# Side-chain swaps in a minibinder for a YqaJ recombinase domain protein

The target is a YqaJ viral recombinase domain-containing protein from a marine sediment metagenome.

Target sequence: MSGETKMWDYLRPKLKPYGHFERIESHETSVGTPDVSYCIEGYCNHLELKYTEKERGCVLRPSQSAWFRNRCRAKGQPWLLLHANIRQTRGYCLIPGTNVPGLVHTKDVKEWLHKGIMIWEGKIIIEQLVTFLGTYLMVSREGSDGKEKEESSGLILPSHIKRN

Starting binder: NKDDEIDIWLRNALSFLSKQGAEEANRGLIFILRYLKREGLSSDEAIDRVMKTLEEQGNEDLQKRLEEIKKSFQ

The two are predicted to dock like this:
Amino acid sequence: MSGETKMWDYLRPKLKPYGHFERIESHETSVGTPDVSYCIEGYCNHLELKYTEKERGCVLRPSQSAWFRNRCRAKGQPWLLLHANIRQTRGYCLIPGTNVPGLVHTKDVKEWLHKGIMIWEGKIIIEQLVTFLGTYLMVSREGSDGKEKEESSGLILPSHIKRN
Amino acid sequence: NKDDEIDIWLRNALSFLSKQGAEEANRGLIFILRYLKREGLSSDEAIDRVMKTLEEQGNEDLQKRLEEIKKSFQ
């Protein structure tokens, strides 16, 4: 059973009370469509699931990068949820779709975490995740994204994300 | 602790909303207030907590939107 499948099996029953969530089990790697299609209180969107047990094991395929880029250019805001299960870095990171296409260039979990807008140490708090997934967020400013990589991202990272 | 986790989430959620258009910000504020009420806050307490965070962040546009939502949120 893959890490993403275990991740979905954990999340699905917890998400179910908040809307309709369906995993799209595609057999074609040329299709970059995210794993999860959902609708929460009339807002419908997509969520990609990623799992890593390695510091350099975060992989976004080029077709996935293109899908996110095209959806964001159409003013959508798809999501990516990373579950990192690494000795010193255990938790979940929510990455907005506009920050996802560039992840194709790195496998480094720390670089992925810096693109997130929310990190949960250890267990994810599902209702907090739902406040993002159920909110239509349109990120339209190109300069805002480019200038917020470090200080302007506004992220407050939990202390457990530190290196030992 | 739970209050620290709520504060981290709230700051990140509101910071992200500050970059959105009006309708997206209104919807996001409603979801945030609903979550805080589910955590046990009254409507007034939830609004006050969000307003305090927005004031600390200097998010004047969202402060104005929260004032408008306050008129109808119960």

All structures and binding outcomes below are computed predictions, not measurements.

## 1. p.Arg34His

Arg34, in the binder's second helix, forms a salt bridge with the target's Glu41. With p.Arg34His, the binder is expected to bind less tightly than the starting design, which remains the current lead. The mutant cannot be placed reliably on the target. Histidine is shorter than arginine and mostly uncharged, so it probably cannot sustain the bridge.

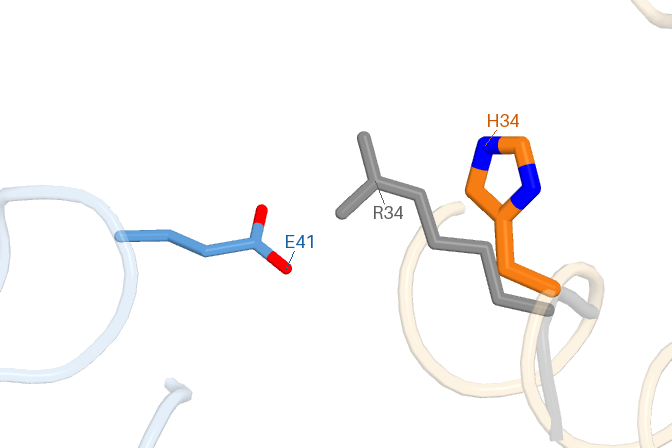
The p.Arg34His swap, laid onto the earlier pose near Glu41, with the old side chain gray, the new one orange and target residues blue. The close-ups each come from a single predicted structure, whose polar contacts are dashed; the text follows the consensus of the predictions, so the two can differ.

## 2. p.Arg27Pro

The binder's Arg27, also in helix 2, hydrogen-bonds to the target backbone at Ile40 and Gly134 and rests against Tyr43 and Thr135. The predicted effect of p.Arg27Pro is a decrease in binding, and the swap is dropped. No trustworthy pose emerges. Proline cannot donate those hydrogen bonds and tends to distort helices, and either could account for the loss.

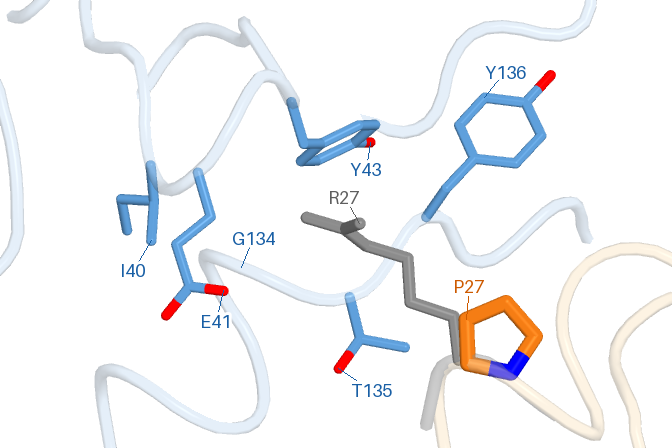
The p.Arg27Pro swap, laid onto the earlier pose beside target Ile40, Tyr43, Gly134 and Thr135.

## 3. p.Phe31Leu

One turn along, the binder's Phe31 lies against the target's Ile40, Glu41, Thr131 and Gly134. Introducing p.Phe31Leu is predicted to lower binding, so phenylalanine stays. The mutant's placement is uncertain. Glycine leaves an open patch on the target helix, which a flat ring may cover better than branched leucine does.

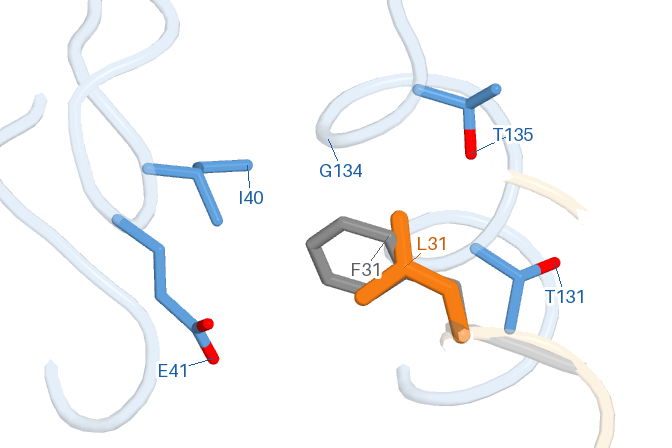
The p.Phe31Leu swap, laid onto the earlier pose among target Ile40, Glu41, Thr131 and Gly134.

## 4. p.Gln20Val and p.Arg27Trp

Gln20, in the loop after the binder's first helix, touches the target's Leu137, while binder Arg27 bonds to the backbone of target Ile40 and Gly134. Swapping in p.Gln20Val and p.Arg27Trp is expected to leave a weaker binder, and neither is kept. The pose is too uncertain to interpret. Tryptophan, like proline, lacks arginine's flexible, charged hydrogen-bond donor, but the valine may share the blame.

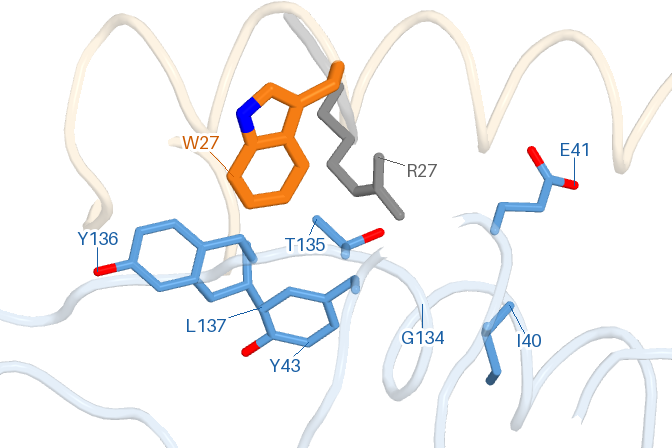
The p.Arg27Trp swap, laid onto the earlier pose near target Ile40, Tyr43, Gly134 and Thr135.

## 5. p.Phe31His

This swap puts a smaller, polar ring in place of the binder's Phe31, which contacts target Ile40, Glu41, Thr131 and Gly134. With p.Phe31His, the binder is expected to bind less tightly, and the current lead stands. The model finds no dependable placement. A ring alone seems insufficient without phenylalanine's size and nonpolar surface.

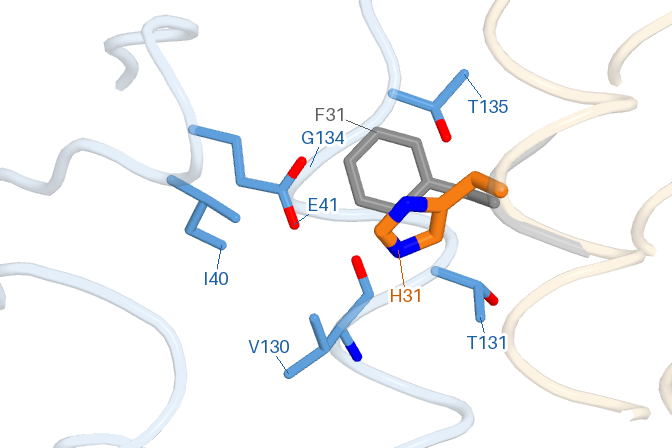
The p.Phe31His swap, laid onto the earlier pose beside target Ile40, Glu41, Thr131 and Gly134.

## 6. p.Asn12Ala

Asn12, in the binder's first helix, hydrogen-bonds to the target backbone at Ile117 and Ile156 and touches Leu155. For p.Asn12Ala, the computed change in binding is an increase, and this mutant becomes the current lead.

Ala12 only grazes the target's Ile117, Met118 and Phe132. The binder's Ile8 and Arg11 lose contact with target Ile156, and its Arg38 stops resting against target Glu127. Lost contacts do not explain a gain, but a small, helix-favoring residue may let helix 1 sit more comfortably.

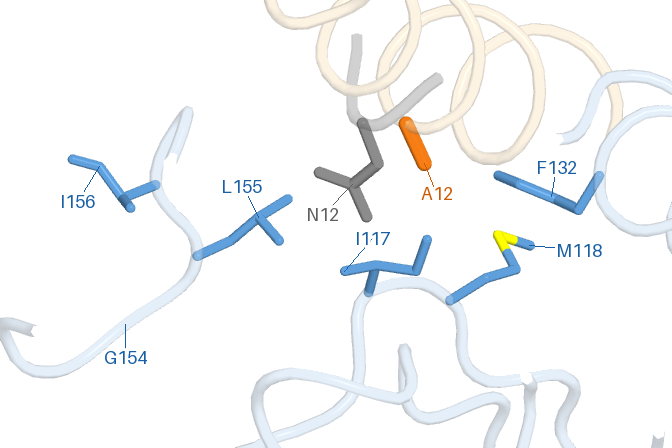
The p.Asn12Ala swap with target Ile117, Met118, Phe132, Leu155 and Ile156.

## 7. p.Phe31Arg

In the current lead, the binder's Phe31 covers target Ile40, Glu41, Val130, Thr131 and Gly134. Introducing p.Phe31Arg is predicted to lower binding, and the mutant is set aside. Arg31 forms a salt bridge with target Glu41 and touches Gly134, bonding to its backbone, while binder Arg38 pairs with target Glu127. These polar gains apparently cannot replace the ring's broad packing.

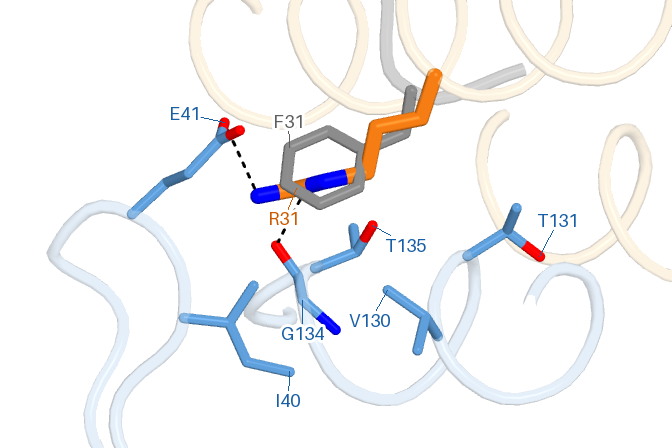
The p.Phe31Arg swap among target Ile40, Glu41, Val130, Thr131 and Gly134.

## 8. p.Glu39Gln

Glu39, at the end of the binder's second helix, has no persistent contact with the target. Swapping in p.Glu39Gln is expected to give a stronger binder, which takes over as the current lead. Gln39 hydrogen-bonds to the target's Glu127, and the binder's Arg38 gains a salt bridge to the same residue. The amide probably relieves repulsion between like charges while supplying a hydrogen-bond donor.

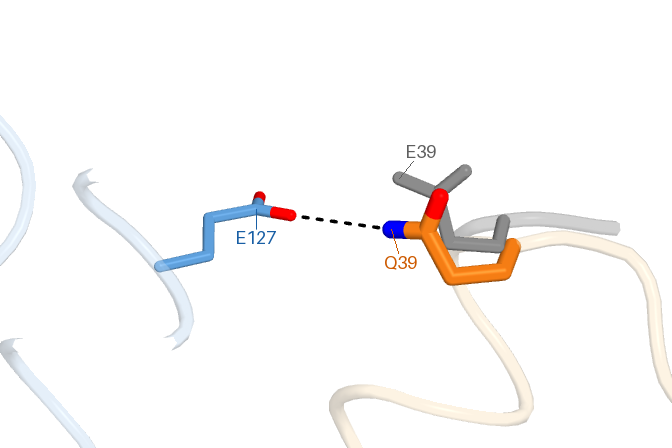
The p.Glu39Gln swap beside target Glu127.

## 9. p.Ala12Gln

The binder's Ala12 makes only glancing contact with target Ile117, Met118 and Phe132. With p.Ala12Gln, the binder is expected to bind far less tightly, so alanine is retained. Gln12 rests against target Met118, which does not by itself explain the drop. Since alanine outperforms both asparagine and glutamine, the site probably has little room for a larger, polar group.

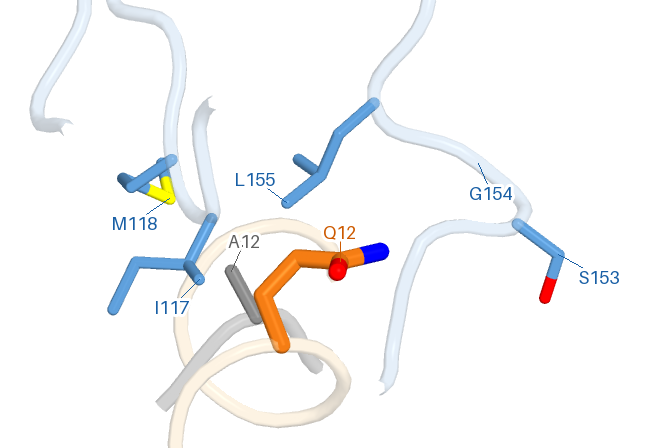
The p.Ala12Gln swap near target Ile117, Met118 and Leu155.

## 10. p.Trp9Phe and p.Phe16Met

Both positions lie in the binder's first helix. Trp9 contacts target Met118, Gln128, Thr131 and Phe132 and hydrogen-bonds to Thr131, while binder Phe16 touches target Trp79, Ile117 and Leu137. The predicted result of p.Trp9Phe with p.Phe16Met is an increase in binding, and both enter the current lead.

Phe9 keeps target Gln128, Thr131 and Phe132 but loses Met118 and the hydrogen bond. Met16 lies against target Ile117. Slimmer nonpolar side chains may seat the helix better, although neither swap can be credited separately.

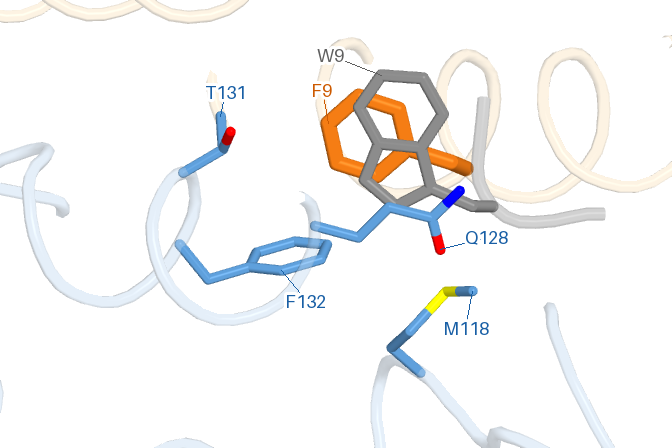
The p.Trp9Phe swap with target Met118, Gln128, Thr131 and Phe132.

## 11. p.Tyr35Ser

Tyr35, in the binder's second helix, leans on target Glu127 and Gln128 and hydrogen-bonds to the latter. Introducing p.Tyr35Ser is predicted to raise binding, making this mutant the current lead.

Ser35 touches target Glu127 and bonds to its backbone. The binder's Arg38 trades its salt bridge for packing against target Tyr18 and Glu127, and binder Gln39 moves its hydrogen bond from target Glu127 to Gln128. Removing the bulky ring plausibly lets this end of the helix settle closer.

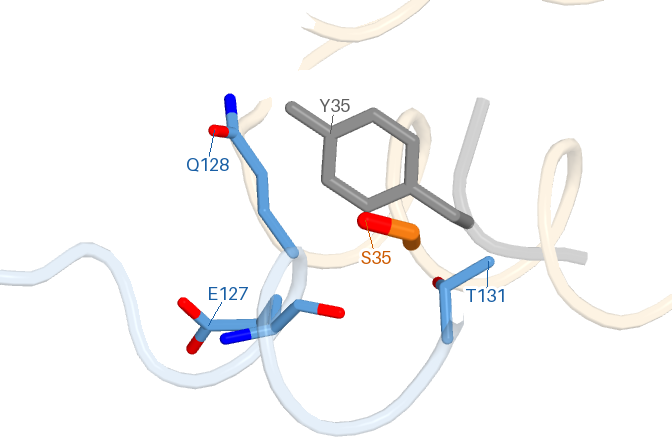
The p.Tyr35Ser swap beside target Glu127, Gln128 and Thr131.

## 12. p.Met16Tyr

In the current lead, the binder's Met16 touches target Ile117 and Tyr136. Swapping in p.Met16Tyr is expected to leave an about equally good binder, and methionine is kept. Tyr16 holds on to target Ile117 but not Tyr136. The site seems to accept either a flexible chain or a ring.

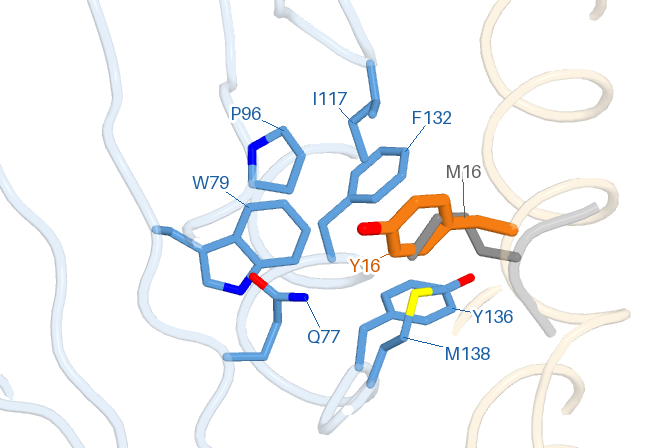
The p.Met16Tyr swap near target Trp79, Ile117, Phe132 and Tyr136.

## 13. p.Ile8Val

Ile8, in the binder's first helix, now rests against target Met118. With p.Ile8Val, the binder is expected to bind about as tightly, and the current lead is unchanged. Val8 also reaches target Met118, so isoleucine's extra carbon probably contributes little.

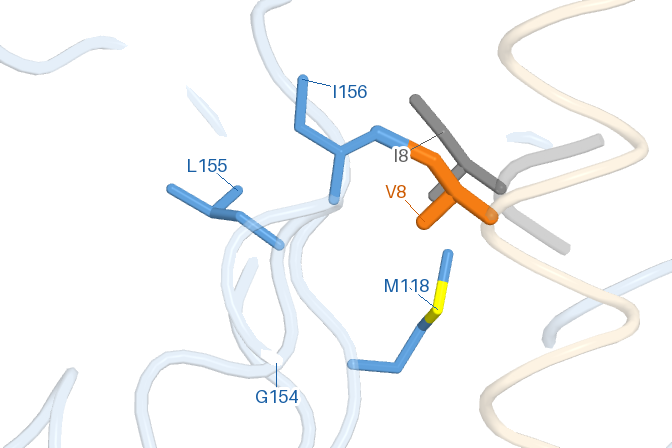
The p.Ile8Val swap near target Met118, Leu155 and Ile156.

## 14. p.Phe31Ser

The binder's Phe31 now spans target Ile40, Glu41, Thr131, Gly134 and Thr135. For p.Phe31Ser, the computed change in binding is a large decrease, and the swap is discarded.

Ser31 makes only a hydrogen bond to target Thr135. Binder Ala12 and Ser35 gain a contact with target Phe132 and a bond to Thr131, respectively, while binder Gln20 loses its bond to the target's Leu137 backbone. Serine probably leaves bare the surface that the ring covered.

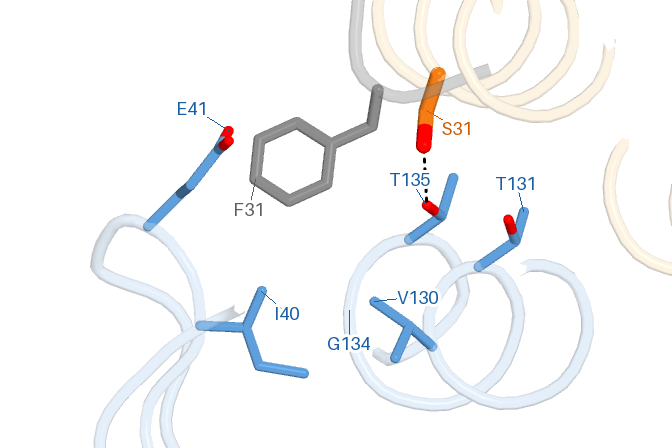
The p.Phe31Ser swap among target Ile40, Glu41, Thr131, Gly134 and Thr135.

## 15. p.Glu5Ile

Glu5, near the start of the binder's first helix, touches target Ile125. Introducing p.Glu5Ile is predicted to leave binding essentially intact, and the swap is not adopted. Ile5 contacts target Met118 as well as Ile125. Binder Ala12 and Met16 pick up target Phe132 and Trp79, respectively, while binder Phe31 loses target Thr135. Extra nonpolar contact at this edge appears to bring little net benefit.

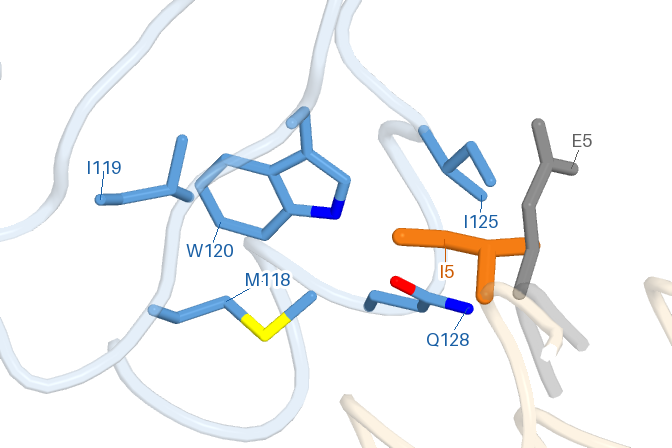
The p.Glu5Ile swap near target Met118, Trp120, Ile125 and Gln128.

## 16. p.Phe31His

Histidine is now tested in the current lead, where the binder's Phe31 lies across target Ile40, Glu41, Thr131, Gly134 and Thr135. Swapping in p.Phe31His is expected to give a weaker binder, so phenylalanine remains.

His31 merely brushes target Thr131, Gly134 and Thr135. Binder Arg27 loses its bonds to the backbone of target Ile40 and Glu41 and gains one to Tyr43. Binder Gln20 shifts its bond from target Leu137 to Met138, and binder Met16 reaches target Trp79. The phenyl ring may therefore also help hold its neighbors in position.

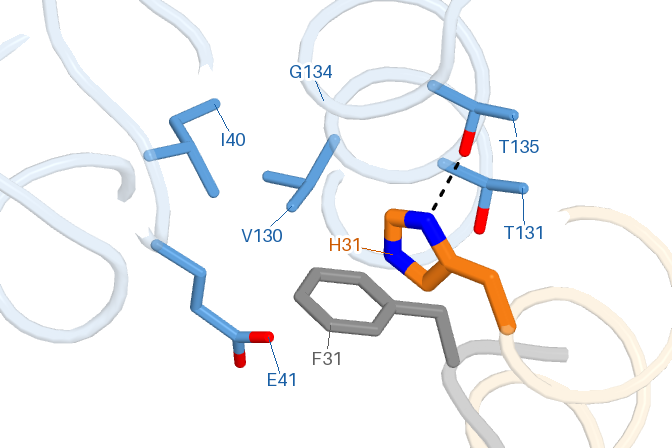
The p.Phe31His swap beside target Ile40, Glu41, Thr131, Gly134 and Thr135.

## 17. p.Leu17Val and p.Arg38Met

The binder's Leu17, in helix 1, touches target Tyr136, and its Arg38, in helix 2, lies against target Tyr18 and Glu127. With p.Leu17Val and p.Arg38Met, the binder is expected to bind less tightly, and both swaps are dropped.

Val17 has no lasting target contact, and Met38 keeps target Glu127 but loses Tyr18. Binder Met16 moves from target Ile117 to Trp79 and Phe132, and binder Ala12 also meets Phe132. Either lost tyrosine contact, or the missing positive charge near target Glu127, could be responsible.

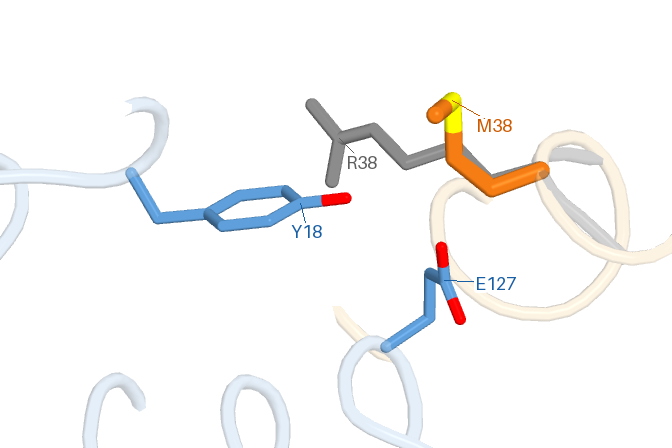
The p.Arg38Met swap near target Tyr18 and Glu127, with the old binder laid onto the new pose.

## The final design and what the target favors

The best design is mutant 11, carrying p.Trp9Phe, p.Asn12Ala, p.Phe16Met, p.Tyr35Ser and p.Glu39Gln. It is predicted to bind far better than the starting design, with a confidently modelled interface.

Final binder: NKDDEIDIFLRAALSMLSKQGAEEANRGLIFILRSLKRQGLSSDEAIDRVMKTLEEQGNEDLQKRLEEIKKSFQ

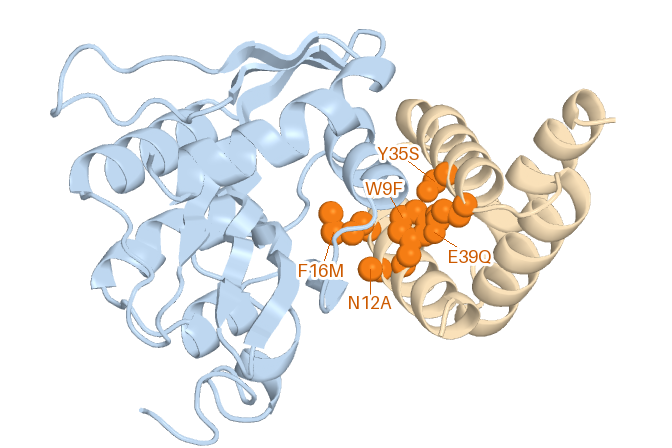
The final complex, with the target pale blue, the binder pale orange and side chains that differ from the start as orange spheres.

On the binder's second helix, the predictions favor a large nonpolar ring at position 31, over target Ile40, Glu41, Thr131, Gly134 and Thr135. Leucine, histidine, arginine and serine all fall short of phenylalanine. Arginines flank the ring, with Arg27 bonding to the target backbone and Arg34 pairing with target Glu41. Near target Glu127 and Gln128, the predictions prefer a small serine at binder position 35 and a neutral amide at 39.

On the first helix, they favor alanine at position 12, with Phe9 against target Phe132 and Met16 against target Ile117, a pair supported only jointly. Binder positions 5, 8 and 16 tolerate the alternatives tried. Binder Leu17 and Arg38 are worth keeping, although they too were changed only together.

The predictions argue against replacing the binder's Phe31 or its flanking arginines, and against a larger polar residue at 12, a bulky ring at 35 or a negative charge at 39.